An arginine-rich surface poses a double problem for a binder: the charges need partners, while the nonpolar stems and neighboring aromatic rings need close packing. Such a site occurs on this flavin reductase like domain-containing protein from Pseudomonadota, approached here by a nanobody. All structures and outcomes below are a model's predictions, not experimental findings.

Target: MEFDTRSLRDALGLFVTGVTVITARNEAGVPFGVTANSFNSVSMDPPLILWSLSRASRNVSAFKKAEHFCVHILRENQQELSRRFAMSDIDKFEGMEFEPGAGGVPILPGSAARLECRTYAQHDGGDHVIFLGEVIRIAADHDARPLLFHGGRYAVLSDTINS

Starting nanobody: QVQLQESGGGSVQAGGSLRLSCVASGSVSRIRAYDWYRQAPGKQRELVAGILDGDVALYGDFVKGRFTISRDNAKNTVYLQMDSLKPEDTAVYYCAASENVLWYYGYRYWGHGTQVTVSS

Here is the predicted structure of the unmutated complex.
Amino acid sequence: MEFDTRSLRDALGLFVTGVTVITARNEAGVPFGVTANSFNSVSMDPPLILWSLSRASRNVSAFKKAEHFCVHILRENQQELSRRFAMSDIDKFEGMEFEPGAGGVPILPGSAARLECRTYAQHDGGDHVIFLGEVIRIAADHDARPLLFHGGRYAVLSDTINS
Amino acid sequence: QVQLQESGGGSVQAGGSLRLSCVASGSVSRIRAYDWYRQAPGKQRELVAGILDGDVALYGDFVKGRFTISRDNAKNTVYLQMDSLKPEDTAVYYCAASENVLWYYGYRYWGHGTQVTVSS
């Protein structure tokens, strides 16, 4: 049974995710970043996470060379930040406040959580590169409600399910 | 497929206003976002404004409250109200539509553009 790209994309879209913005600096010290919903946990010991980036991204070469990056798990009111870092045709850091994190990577304000990572490994994922990061510093707002992605749209949590 | 047709461009003196329209036709039920972009001669294309379902609007930093994006779902039309226009706003303005708010997961459609010229 064959399927087309649209059918695959539609099926993948049924899997709800959070939304992340991932930041780093290139070899010249210039900040860069990208929105991704491919984040997942990998290991507790060592503490590893993964995410993947399309090889068509202007940022893929710089991420492959980066020794550090920061994963920002977005809060439900950060749709603008998500859209900004998803675009390829703008200066994503123009007018933006940020502080240096581990390895000097940009730390953006307002996230629900952030995971500062040292690059651990990279793997071929077809038309994507899979990045693993070892988490070396964390911050979290335990009261935060996350930004969700489902069906090509942003969403927010409604209620929790009690058991 | 989705087709986008812009209108409303033209010439105006600095400080003036223009209202751009973008009419979408075709498979519009799959569209999750509409955006306005602009490109001046010799410059890279830049985001002006975007709008999601439910009136959530996003603006490029240079807009600084001067432009307003809106939509009329009954007419499949997106508007860009541009006030306090400056010569720097001179550009071709393009309407874009996306099936996914995280663009690399979905198809994206572009209009042909409409010229805006702001004279000093």

Numbering is sequential along each chain, not by an antibody scheme. Mutations are always in the nanobody, and each variant is compared with the parent, the best design so far.

The first variant is L58F/Y59F/N100R. In CDR2, L58 packs against target E80 and R83, and Y59 grazes E80; in CDR3, N100 lies on target F149 and G152. Predicted affinity is far lower. No reliable pose emerges, though an added arginine may be unwelcome on so cationic a surface.

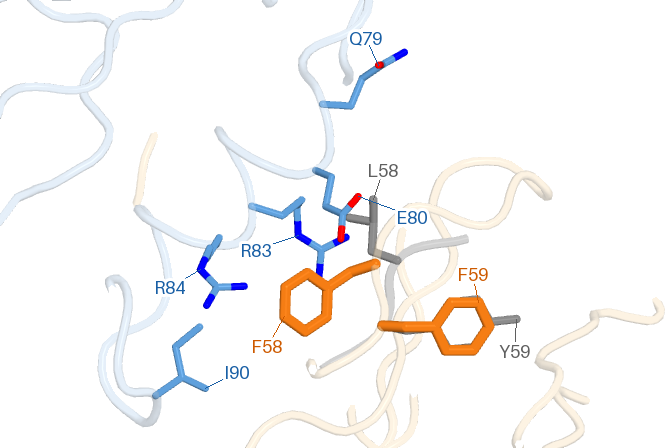
L58F/Y59F laid onto the parent's pose near target E80, R83 and R84, with old side chains gray, new ones orange and target residues blue. Here and below, any dashes link polar atoms that lie close in one sampled model; some don't hold up in repeat predictions, and the text doesn't count them.

In R30Q/R32Y/Y109D, two CDR1 arginines change. R30 pairs with target D10 while resting against R6, R32 lies on target R153, and Y109 brushes R6. The variant underperforms in silico and has no dependable pose. Losing the salt bridge may cost more than relieving like-charge pairs returns.

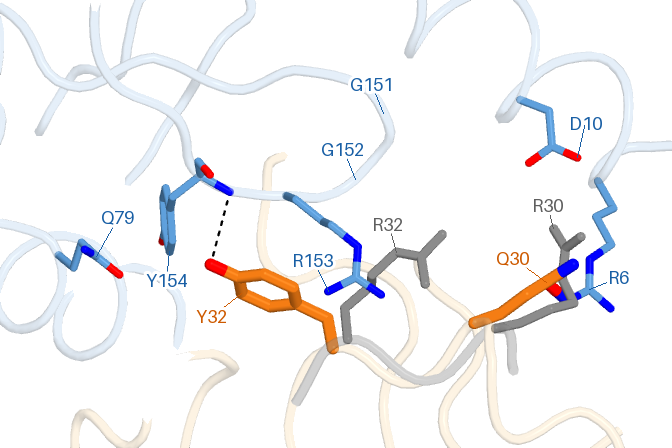
R30Q and R32Y with target R6, D10 and R153.

A33K/D53R/N100F alters a marginal contact with target R83, a salt bridge to target R153, and the packing on F149 and G152, respectively. The calculation strongly disfavors it. The binding mode is unresolved, but two new positive charges beside target arginines suggest repulsion.

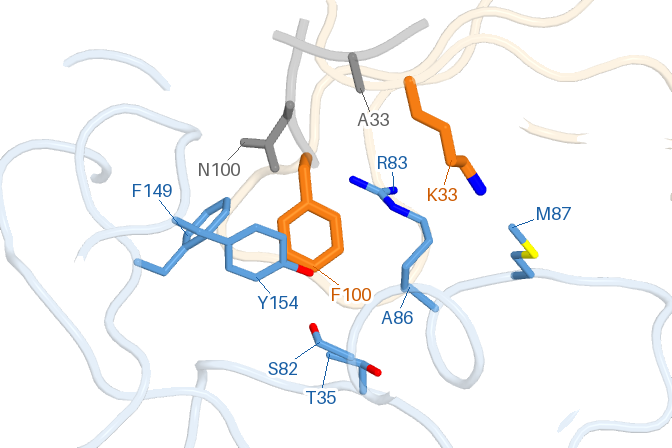
A33K and N100F near target R83, M87 and F149.

R32Y/E99Q/L102T replaces R32 on target R153, E99 in its salt bridge with target R6, and L102 against target N37, F149 and Y154. This is expected to reduce affinity greatly. The model cannot place the nanobody with confidence; lost charge pairing and lost hydrophobic bulk are both plausible causes.

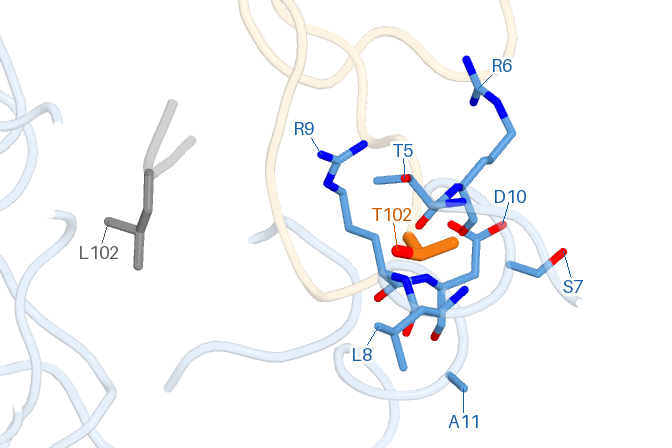
L102T laid onto the parent's pose, with target R6, R9 and D10 drawn.

N100S/W103P shrinks two CDR3 residues: N100, on target F149 and G152, and W103, which covers target R83, A86 and M87. The variant is more likely to bind, by the model, and becomes the parent. S100 makes only glancing contacts and P103 packs on A86, while nanobody R32, L58 and D61 gain packing on target G152, I90 and E94, respectively. A smaller, stiffer loop may let the rest settle closer, although neither mutation can be credited alone.

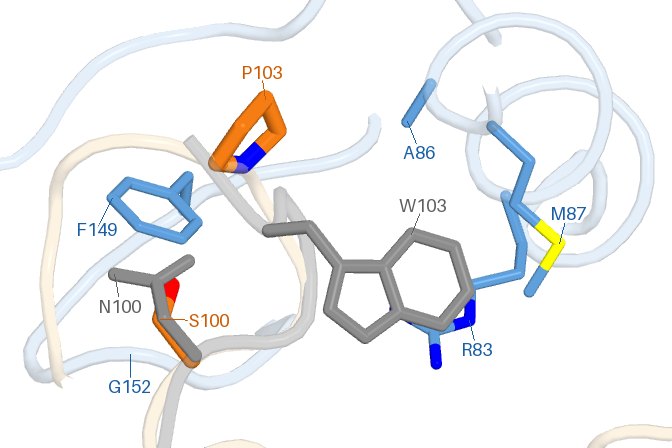
N100S and W103P beside target A86, M87, F149 and G152.

Next comes D35S/Y104E. Nanobody D35 forms a salt bridge with target R83, and Y104 skims target R9 and S57. Predicted affinity is lower. S35 hardly reaches R83, E104 finds no firm partner, and nanobody D61 loses its bridge to target R84. Weaker pairing with these adjacent arginines is a likely explanation.

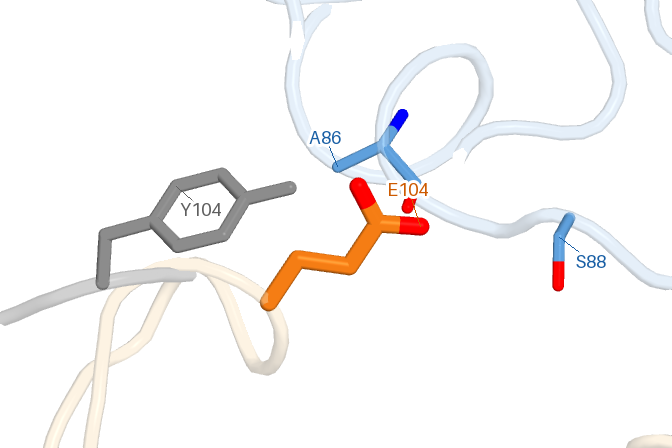
Y104E near target A86 and S88, with the old binder laid onto the new pose.

L52Y/V101A/G106H changes L52, packed on target R83 and Y154, and G106, at the edge of target R9. It also trims V101, which contacts target F149, R153 and Y154 and hydrogen-bonds through its backbone to R83 and G152. The variant underperforms by a wide margin in silico. Y52 gains a hydrogen bond to target Q79 but no longer packs on R83; A101 keeps its backbone bonds but loses F149. The new bond perhaps cannot repay the lost packing.

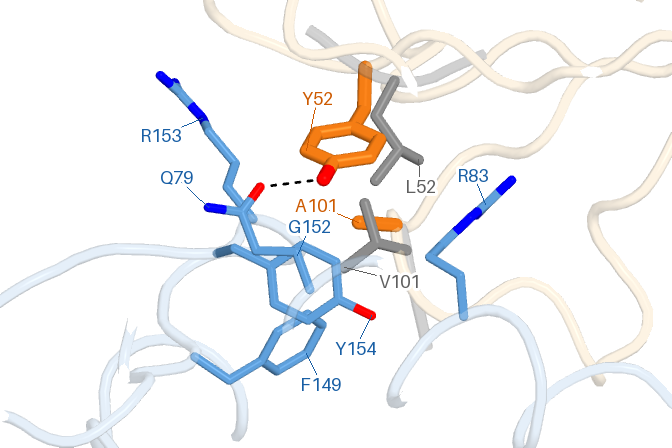
L52Y and V101A among target Q79, R83, F149 and Y154.

In R30I/Y59E/L102M, R30 starts out paired with target D10, Y59 just reaches target I90, and L102 sits against target N37 and F149. The result is much less likely to bind, by the model. M102 extends its contacts to target V19, T35 and A36, but I30 cannot make the salt bridge, E59 has no stable partner, and nanobody L58 leaves I90. These losses may outweigh the added packing.

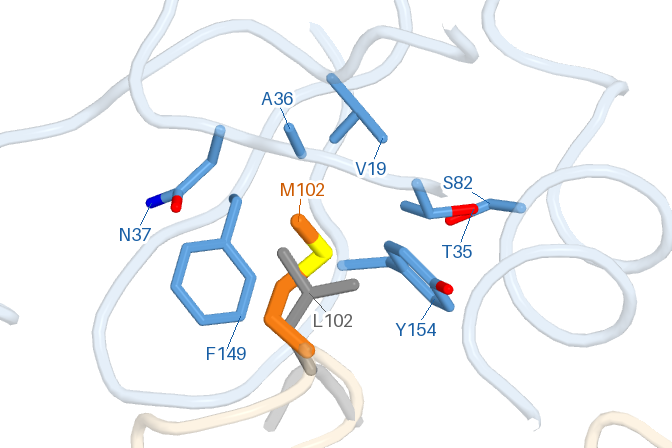
L102M with target V19, T35, A36, N37 and F149.

D35K/L52A/Y107L reverses the charge facing target R83, shortens the leucine on R83 and Y154, and removes the ring resting on target R6. It is heavily disfavored by the calculation. No trustworthy pose results, but lysine opposite R83 would probably turn attraction into repulsion.

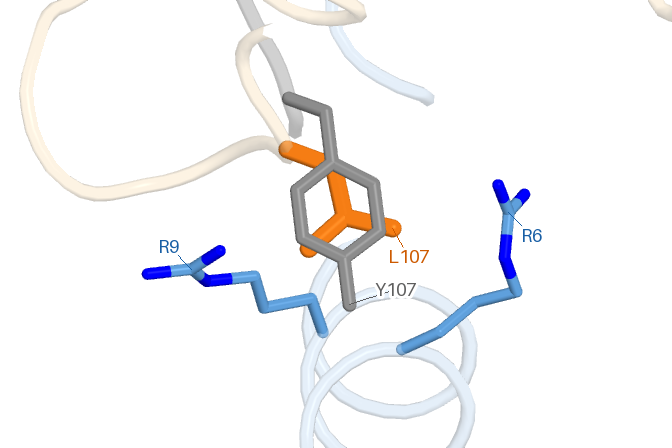
Y107L beside target R6 and R9.

L102T/Y107F/Y109R involves L102, on target N37 and F149, and two tyrosines at target R6: Y107 packs on it and, in this parent, Y109 hydrogen-bonds to it. Predicted affinity falls sharply, and the pose is uncertain. Another arginine near R6 could be responsible, as could the smaller, more polar threonine.

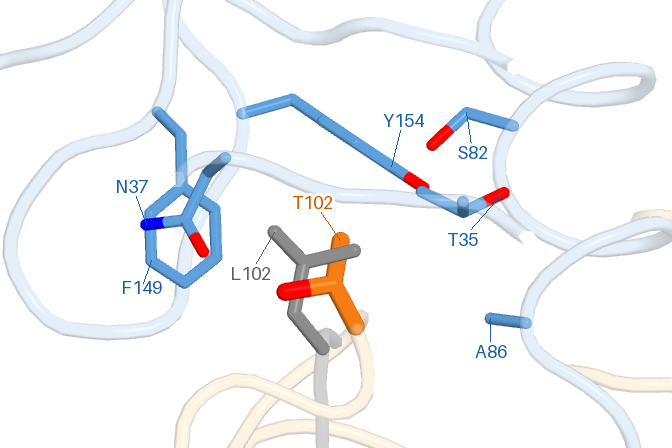
L102T with target T35, N37 and F149.

G106E/Y109G changes the glycine bordering target R9 and the tyrosine bonded to target R6. A large reduction in affinity is expected. Neither new residue holds a contact, nanobody Y105 loses target N37, and nanobody R108 comes near both arginines. The loop seems to rearrange, bringing like charges together.

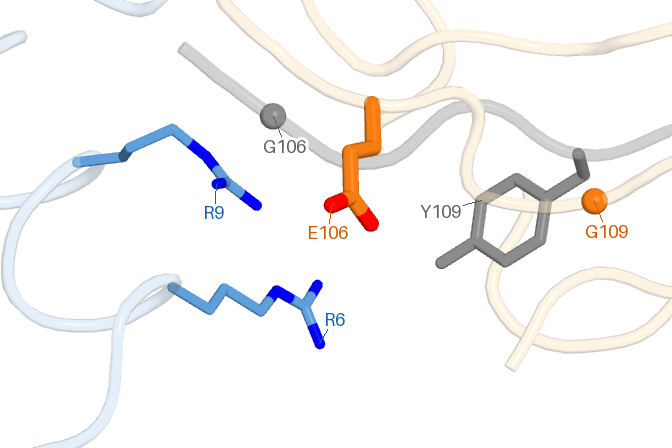
G106E and Y109G near target R6 and R9.

V28T/L52T/Y105L combines V28, which has no lasting contact, L52, on target R83 and Y154, and Y105, which packs against and hydrogen-bonds to target N37. This variant outperforms the parent in silico and replaces it. T28 stays off the target, T52 retains R83, and L105 packs on F149 while its backbone bonds to target R9. Nanobody V56, L102 and P103 gain target Q79, T35 and M87, respectively. Leucine may suit the nonpolar face of F149, but its contribution is not isolated.

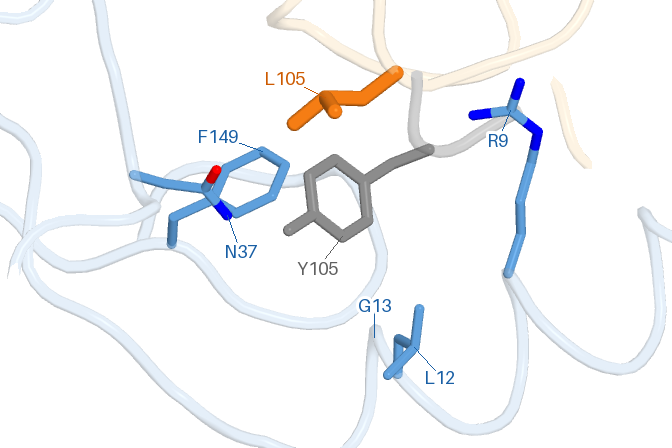
Y105L with target R9, N37 and F149.

L102M/Y104S acts on the new parent, where L102 packs on target T35 and F149, and Y104 lies on target A86 and hydrogen-bonds to the T35 backbone. Predicted affinity is essentially unchanged, so the parent stays. M102 also reaches target V19, N37 and A86, whereas S104 loses contact. The methionine may compensate for the missing ring.

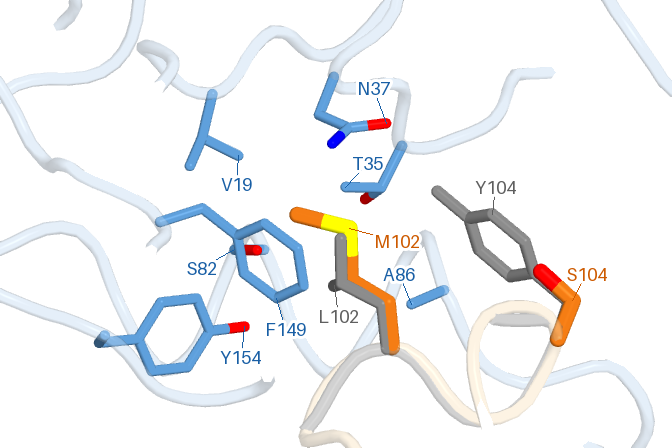
L102M and Y104S near target V19, T35, A86 and F149.

R30Y/L105D/G106I replaces the partner of target D10, the leucine on target F149, and the glycine near target R9. The model finds binding far less likely. Y30 packs on target R6 without the salt bridge, D105 merely grazes target S54, and I106 adds little. Nanobody L58 also loses target R84 and I90. Aspartate is presumably a poor substitute beside an aromatic ring.

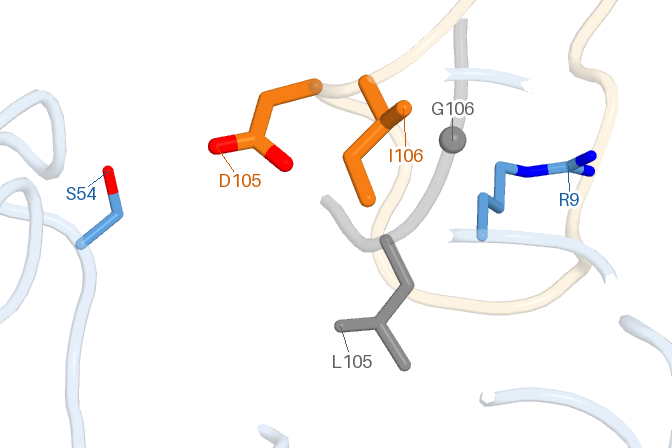
L105D and G106I near target R9 and S54, with the old binder laid onto the new pose.

G50N/Y104L changes G50, in slight contact with target R83, and Y104, on target T35 and A86. The calculation disfavors it strongly. N50 hydrogen-bonds to R83 and packs on target M87, but the nanobody loses the D35 bridge to R83 and the backbone bond from L47 to target D89. L104 only brushes target R9. Since serine at 104 was tolerated alongside M102, asparagine intruding at R83 is a plausible cause, though unproven.

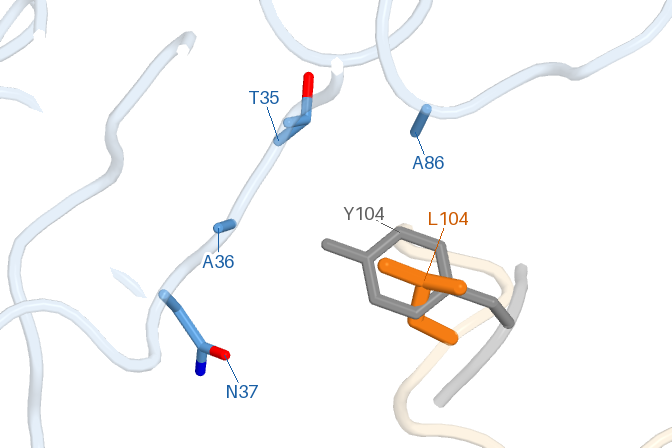
Y104L near target T35, N37 and A86.

The best design overall carries V28T/L52T/N100S/W103P/Y105L. Its predicted affinity is far higher than that of the starting nanobody, and its modelled interface is moderately confident.

Final nanobody: QVQLQESGGGSVQAGGSLRLSCVASGSTSRIRAYDWYRQAPGKQRELVAGITDGDVALYGDFVKGRFTISRDNAKNTVYLQMDSLKPEDTAVYYCAASESVLPYLGYRYWGHGTQVTVSS

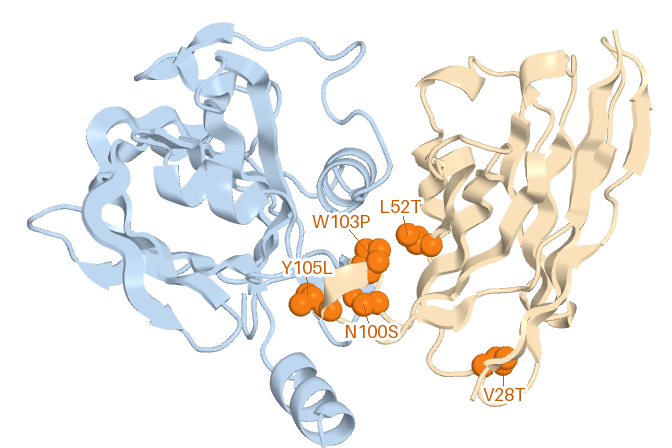
The final complex, with the target pale blue, the nanobody pale orange and side chains that differ from the start as orange spheres.

The predictions favor a binder that answers the target's charges individually: nanobody D35, D53, D61 and E99 pair with target R83, R153, R84 and R6, while nanobody R30 and R45 pair with target D10 and D89. Around target F149, they favor medium-sized aliphatic side chains at nanobody 101, 102 and 105, supported by backbone hydrogen bonds. Compact residues suit nanobody 52, 100 and 103, while L47 and L58 cover target M87 and I90, and Y107 rests on target R6.

Because mutations came in groups, the cautions are inferences. The predictions argue against adding positive charge near target arginines, giving up salt bridges for extra packing, placing polar side chains against F149, and replacing nanobody G50 or G106.